Fitting a minibinder to a bacterial acylphosphatase

How does a small helical protein hold a surface that is both greasy and acidic? This site on a bacterial acylphosphatase sets a helix beside a strand, mixing nonpolar side chains, carboxylates and exposed backbone. Covering one kind of group risks leaving another without a partner. Every structure and binding outcome here is computed rather than measured.

Target: MSNSFEDVEVKLERARLTLRILGQVQGVGFRFFIRKAVAGLPIDGWVRNEDDGTVSIVAEGPVEELNKLLEAVSEGPDEAEVDDVEVSWTSAFGDFEGFRVKLW

Starting binder: QRRERRRRRIARALFRQLERMLKNPHKYSDDELAAIIASMRNLARDDPELARRATPVIARFLARNPGAGAEFHLRQ

Folding the sequences together gives this model.
Amino acid sequence: MSNSFEDVEVKLERARLTLRILGQVQGVGFRFFIRKAVAGLPIDGWVRNEDDGTVSIVAEGPVEELNKLLEAVSEGPDEAEVDDVEVSWTSAFGDFEGFRVKLW
Amino acid sequence: QRRERRRRRIARALFRQLERMLKNPHKYSDDELAAIIASMRNLARDDPELARRATPVIARFLARNPGAGAEFHLRQ
Repeated sequence: MSNSFEDVEVKLERARLTLRILGQVQGVGFRFFIRKAVAGLPIDGWVRNEDDGTVSIVAEGPVEELNKLLEAVSEGPDEAEVDDVEVSWTSAFGDFEGFRVKLW
Repeated sequence: QRRERRRRRIARALFRQLERMLKNPHKYSDDELAAIIASMRNLARDDPELARRATPVIARFLARNPGAGAEFHLRQ
């Protein structure tokens, strides 16, 4: 990873995906479903239940891998009913160590 | 099937959210625009109606936004 050109390309391929998931999405194993979906992928960030009944995700990694996460979220676990997903793509900051289920 | 119809509805709603972001491209960096476009193409991969819509929308956008076009090409 010392080649500056290769380092730049890898950094430019990373992004931040921010998701807000609406529906019957709390109390149905959603956060653990997401942790399992990103296991073994080069995705950092977190998932959290919000007080308003939504689930929030902030994830950083290669765009291709983040798109796999977006597909998983759109479906959800069997017990969930996803009504809507709000999406935002931004630059990655790299402040995360691994992927965590946040309590708050 | 109910789950597939729901999945398709959500994918199409996501596509429209991303399309709206492209209407204000000055709010985003070239990297962010490239990621938005990549996500739109990914959503369209298994949806023929989205694929027909995505092709001209993305092509027109990239032609009008050469910086994002250059970034998108590098990610190919």

Each variant applies swaps to the incumbent, the best design so far. Residues belong to the binder unless marked as the target's.

1. How would tryptophan in place of Arg7, phenylalanine in place of Leu14 and aspartate in place of Arg75 change engagement? Prediction: It weakens greatly. In the incumbent, Arg7 pairs with target Glu75, Leu14 rests against target Leu70, Val85 and Val87, and Arg75 touches target Glu13. The variant has no reliable placement. Lost charge pairing or crowding could be responsible.

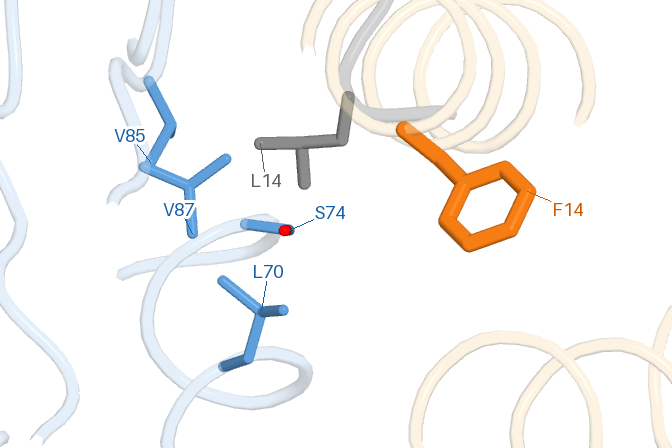
Phenylalanine in place of Leu14, overlaid on the earlier pose near target Leu70, Val85 and Val87, with the old side chain gray, the new orange and target residues blue. Dashes in these pictures mark polar contacts in a single prediction; the text counts only contacts that most of the models share.

2. Is binding worse or better with glutamine in place of Ile10, lysine in place of Met21 and glycine in place of Ala38? Prediction: Far worse, with no dependable pose. Ile10 covers target Ser74, Val82 and Val85, Met21 meets target Val87, and Ala38 only grazes the surface. Polar replacements may suit those valines poorly, while glycine can loosen a helix.

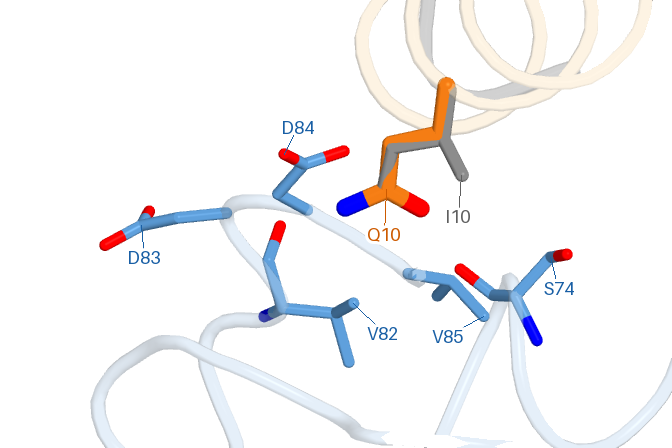
Glutamine in place of Ile10, overlaid on the earlier pose near target Ser74, Val82 and Val85.

3. Is binding enhanced by proline in place of Asp31? Prediction: No, diminished. Asp31, in the second helix, has no lasting target contact, and the variant's placement is uncertain. The contacts do not explain this loss.

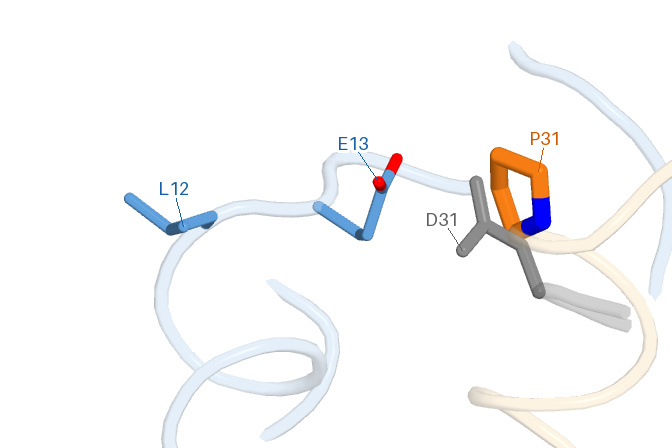
Proline in place of Asp31, with target Leu12 and Glu13.

4. Does the binder gain or lose affinity with isoleucine in place of Leu14? Prediction: It gains, and this variant becomes the incumbent. Both side chains, in the first helix, touch target Leu70, Val85 and Val87. Isoleucine branches nearer the backbone and perhaps fits this nonpolar patch better, even though Gln17, Leu18 and Met21 lose their packing against target Val87.

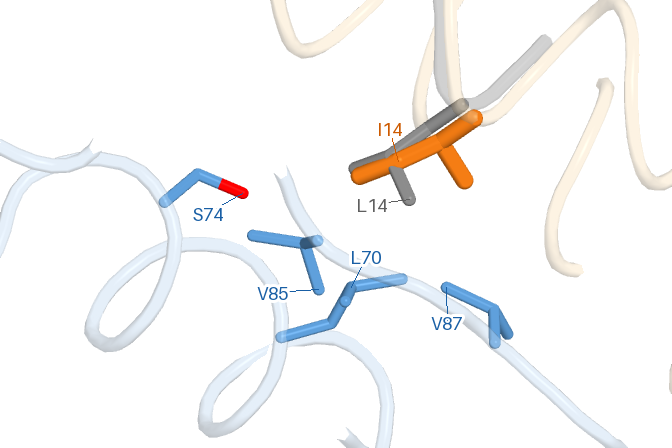
Isoleucine in place of Leu14, with target Leu70, Val85 and Val87.

5. What would asparagine in place of Ile10 do to engagement? Prediction: It weakens sharply, leaving no credible pose. Ile10 lies against target Ser74, Val82, Asp83 and Val85. This incumbent appears to depend on that nonpolar cover, which a short amide supplies poorly.

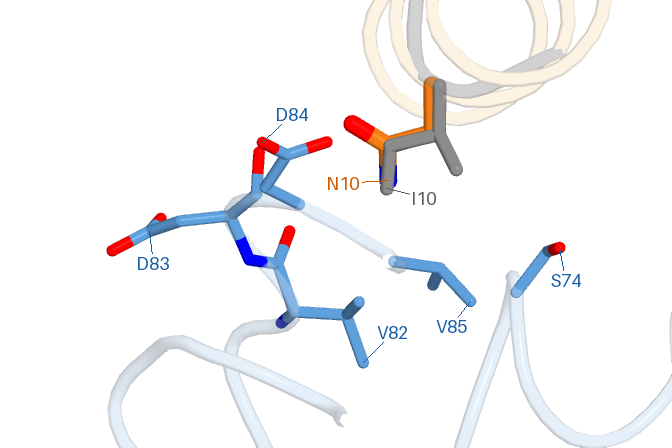
Asparagine in place of Ile10, overlaid on the earlier pose near target Ser74, Val82 and Val85.

6. Is binding worse or better with proline in place of Asp30, phenylalanine in place of Asn42 and isoleucine in place of Glu71? Prediction: Better, and all three are kept. Phe42 trades asparagine's hydrogen bond to target Glu71 for packing against it, and still touches target Asn67. The binder's Ile71 newly reaches target Val8, while position 30 stays clear. Arg3 gains a salt bridge to target Asp78, though Asp46 nears the like-charged target Glu71. Added nonpolar contact may help, but no swap is isolated.

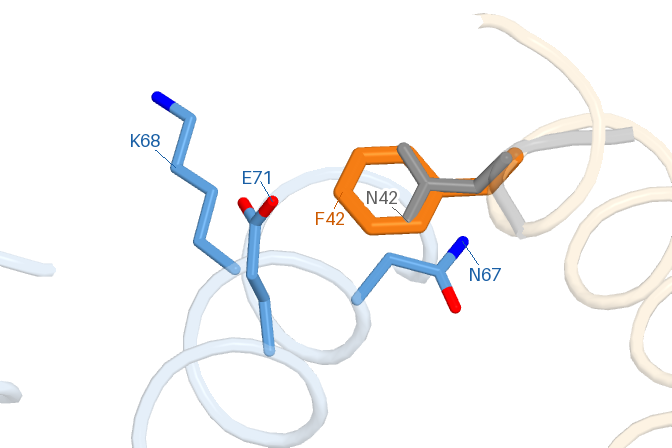
Phenylalanine in place of Asn42, with target Asn67, Lys68 and Glu71.

7. Is binding enhanced by glycine in place of Ala68? Prediction: No, essentially unaltered, so the incumbent stays. Neither loop residue holds the target. Arg3 and Arg7 lose their salt bridges to target Asp78 and Glu75, while Arg3 finds the latter's backbone, suggesting these pairings are replaceable.

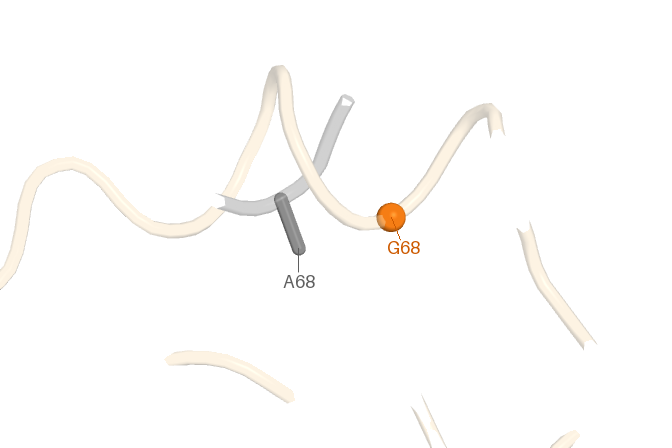
Glycine in place of Ala68, with no target residue close enough to draw.

8. Does affinity rise or fall with tyrosine in place of Ile36? Prediction: It falls steeply. Tyrosine keeps isoleucine's contact with target Trp89 and adds a hydrogen bond to the backbone of target Val87. But the binder shifts: Ile10 leaves target Val82, Ile14 leaves target Leu70, and Arg7 loses its salt bridge. In these surroundings, the larger ring seems to unseat the first helix.

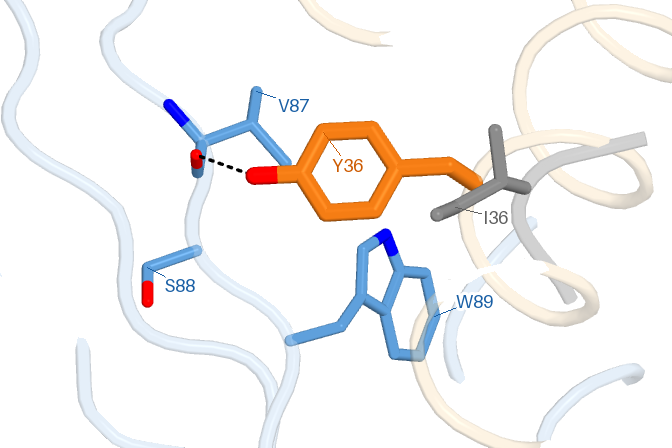
Tyrosine in place of Ile36, with target Val87, Ser88 and Trp89.

9. How would glutamate in place of His26 change engagement? Prediction: It stays about the same, and the swap is dropped. This loop position makes no lasting target contact either way, so the added charge probably sits in solvent.

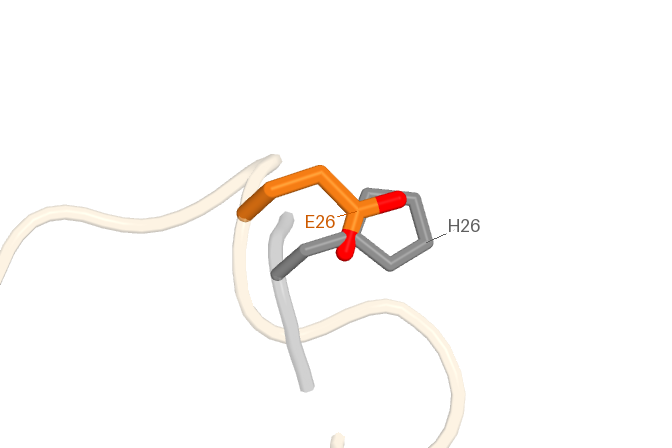
Glutamate in place of His26, with no target residue close enough to draw.

10. Is binding worse or better with arginine in place of Gln17? Prediction: Much worse, and the pose is uncertain. Gln17 hydrogen-bonds to the backbone of target Val85 and Val87. An amide can both donate and accept, whereas arginine's side chain only donates, which may matter where the incumbent uses both bonds.

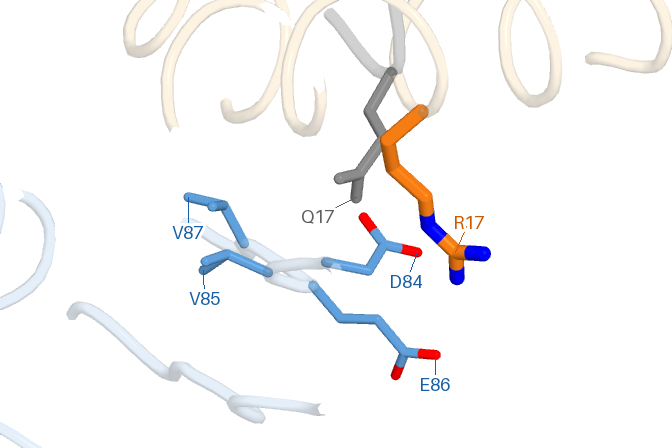
Arginine in place of Gln17, with target Asp84, Val85, Glu86 and Val87.

11. Is binding enhanced by glutamine in place of Arg9, methionine in place of Leu18 and phenylalanine in place of Ile36? Prediction: No, greatly diminished. Gln9 gives up arginine's hydrogen bond to the backbone of target Asp83. Leu18 brushes target Val87 and Trp89, but Met18 only the latter, which Phe36 also contacts as isoleucine does. The lost bond or the added bulk could be at fault.

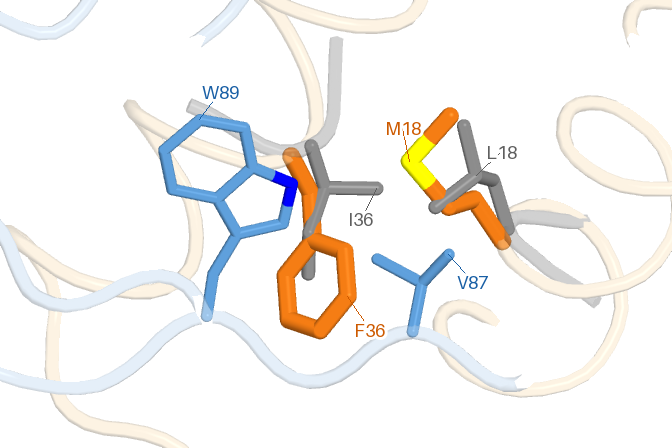
Phenylalanine in place of Ile36 and methionine in place of Leu18, with target Val87 and Trp89.

12. Is affinity gained or lost with glutamate in place of Arg5, proline in place of Asp31 and alanine in place of Gly69? Prediction: Neither, so the incumbent stands. Positions 5 and 69 stay off the target, Pro31 loses aspartate's faint touch on target Leu12, and Arg7 loses its salt bridge. The contacts leave unexplained why proline is tolerated this time.

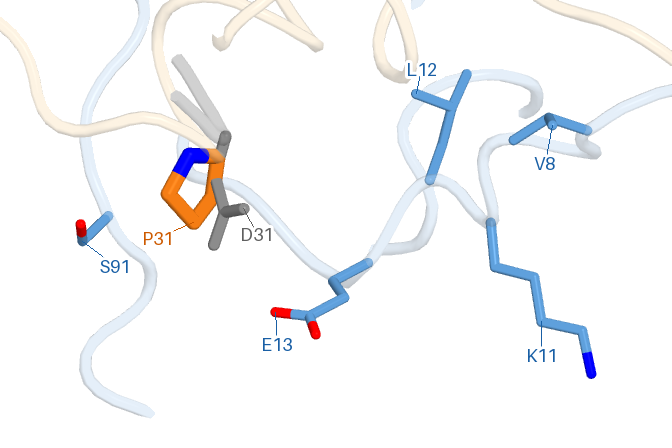
Proline in place of Asp31, with target Lys11, Leu12 and Glu13.

13. How would serine in place of Ile36, histidine in place of Phe42 and asparagine in place of Arg45 alter engagement? Prediction: It weakens severely, with no trustworthy placement. These second-helix positions provide packing against target Trp89, packing against target Asn67 and Glu71, and a salt bridge to target Glu71, respectively. Smaller, polar residues plausibly undermine several holds at once.

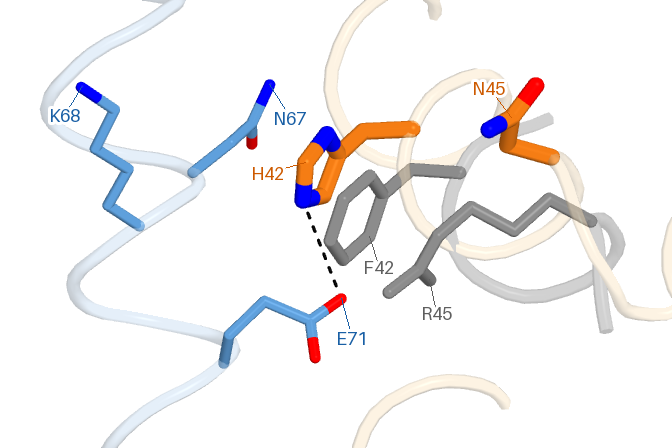
Histidine in place of Phe42 and asparagine in place of Arg45, with target Asn67, Lys68 and Glu71.

14. Is binding worse or better with asparagine in place of Ile10, arginine in place of Gln17 and alanine in place of His73? Prediction: Far worse. Asn10 hydrogen-bonds to the backbone of target Ser74 but loses target Asp83 and Val85. Arg17 pairs with target Asp84 and keeps the backbone bond to target Val85, but not Val87. Position 73 remains marginal. The new polar contacts apparently fail to repay the losses.

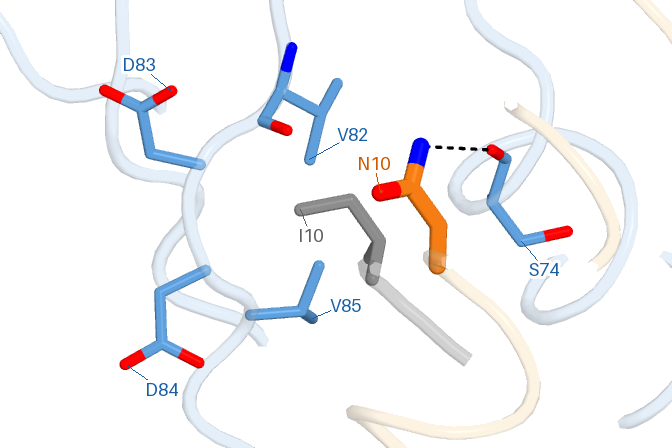
Asparagine in place of Ile10, with target Ser74, Val82 and Val85.

15. Is binding enhanced by asparagine in place of Met21, isoleucine in place of Glu32 and tyrosine in place of Ile36? Prediction: Yes, enhanced, giving a new incumbent. Asn21 turns a glancing contact into a hydrogen bond with the backbone of target Val87. Ile32 gives up a backbone bond to target Ser91 but covers target Trp89 as well as Thr90. Tyr36 lies against target Ser88 and Trp89, bonding to the latter's backbone. Arg6 gains backbone bonds to target Gly76 and Pro77, while Ile10 leaves target Val85 and Ile14 leaves target Leu70. Since tyrosine alone fares badly, its companions presumably help accommodate it.

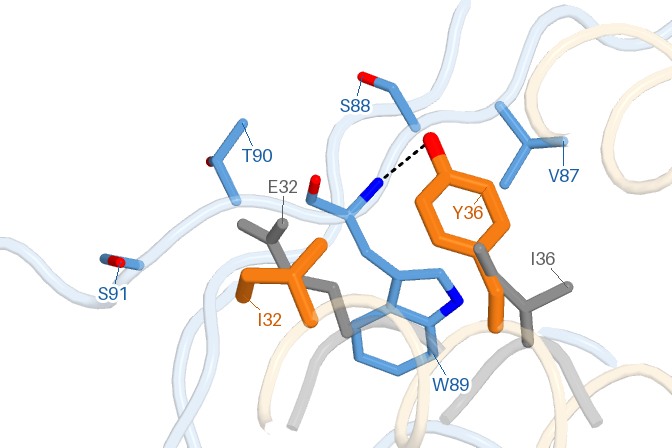
Isoleucine in place of Glu32 and tyrosine in place of Ile36, with target Ser88, Trp89 and Thr90.

16. Does the binder gain or lose affinity with asparagine in place of Ile10, arginine in place of Gln17 and alanine in place of Leu74? Prediction: Neither, and none is kept. Asn10 preserves contact with target Ser74 and Val82, adding a backbone bond to the former. Arg17 trades packing against target Glu86 and Val87 for a salt bridge to target Asp84. Ala74 loses a slight touch on target Val8. Perhaps less is at stake now, since this incumbent already lacks Gln17's backbone bonds and Ile10's contact with target Val85.

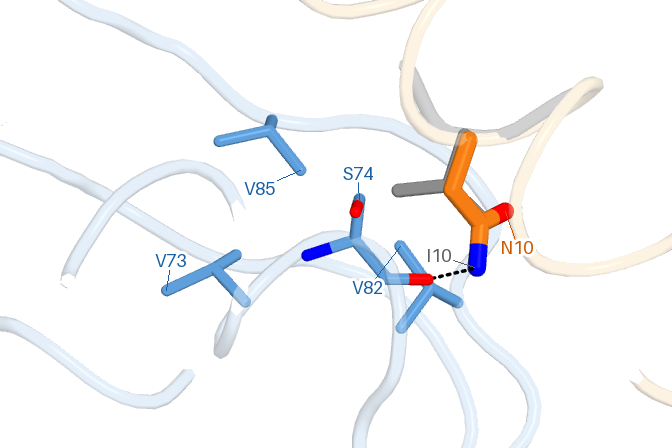
Asparagine in place of Ile10, with target Val73, Ser74, Val82 and Val85.

17. How would proline in place of Ala51, phenylalanine in place of Leu74 and methionine in place of Arg75 change engagement? Prediction: It weakens greatly. These residues start with little or no target contact. Now Pro51, in the third helix, meets target Phe5, Phe74 meets target Glu9, and Met75 skims target Asp7 and Val8. The binder shifts, and although Arg7 and Arg9 find new partners, Arg3 loses its salt bridge and Arg6 its bonds to target Gly76 and Pro77. The peripheral contacts may come at the expense of that hold.

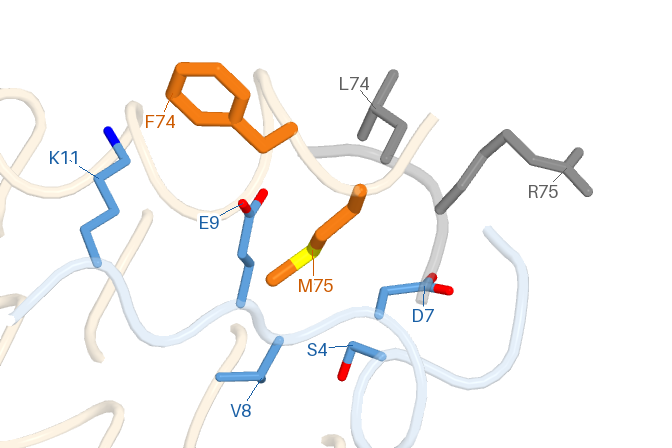
Phenylalanine in place of Leu74 and methionine in place of Arg75, with the old binder overlaid on the new pose near target Asp7, Val8 and Glu9.

18. Is binding worse or better with asparagine in place of Ile10, proline in place of Asp31 and alanine in place of Leu74? Prediction: Neither, so the incumbent remains. Asn10 again keeps target Ser74 and Val82 and adds its backbone bond. Position 31 grazes target Glu13 instead of Leu12, and Ala74 withdraws from target Val8. With so little contact surrendered, an even outcome is plausible.

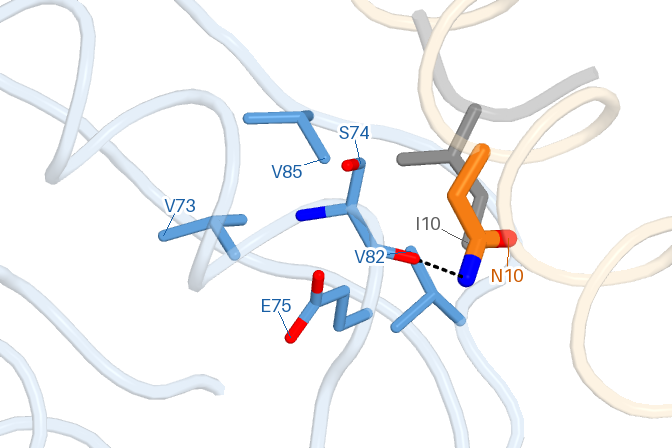
Asparagine in place of Ile10, with target Ser74, Glu75, Val82 and Val85.

The best design overall is variant 15, which carries the swaps of variants 4 and 6 as well. It has a confidently modelled interface and is predicted to bind far better than the start.

Final binder: QRRERRRRRIARAIFRQLERNLKNPHKYSPDILAAYIASMRFLARDDPELARRATPVIARFLARNPGAGAIFHLRQ

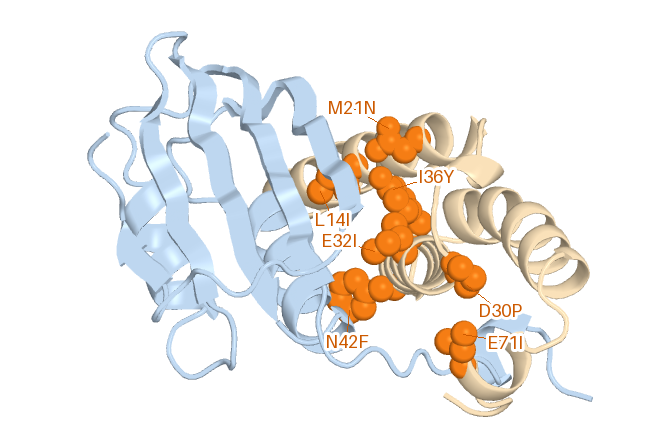
The final complex, with the target pale blue, the binder pale orange and side chains that differ from the start as orange spheres.

What, then, does this target want? Along its strand, the predictions favor nonpolar side chains at binder positions 10, 14 and 18, against target Val82, Val85 and Val87, with isoleucine preferred to leucine at 14. They favor glutamine at 17, and the combination of Asn21, Ile32 and Tyr36, which bonds to the strand's backbone and, with Ala35 and Ser39, surrounds target Trp89. At the target's helix they favor Phe42 over Asn67 and Glu71, with Arg45 pairing with that glutamate. Arg3 supplies a charge partner for target Asp78, while Arg6 and Arg9 donate hydrogen bonds to nearby backbone.

The predictions argue against a lone tyrosine at 36, against making 36, 42 and 45 small and polar together, and against peripheral contacts that accompany a displaced first helix. Asparagine at 10 and arginine at 17 are tolerated only in variants of the final design that also carry Ala74, and bring no predicted gain there. Judge each side chain together with its neighbors.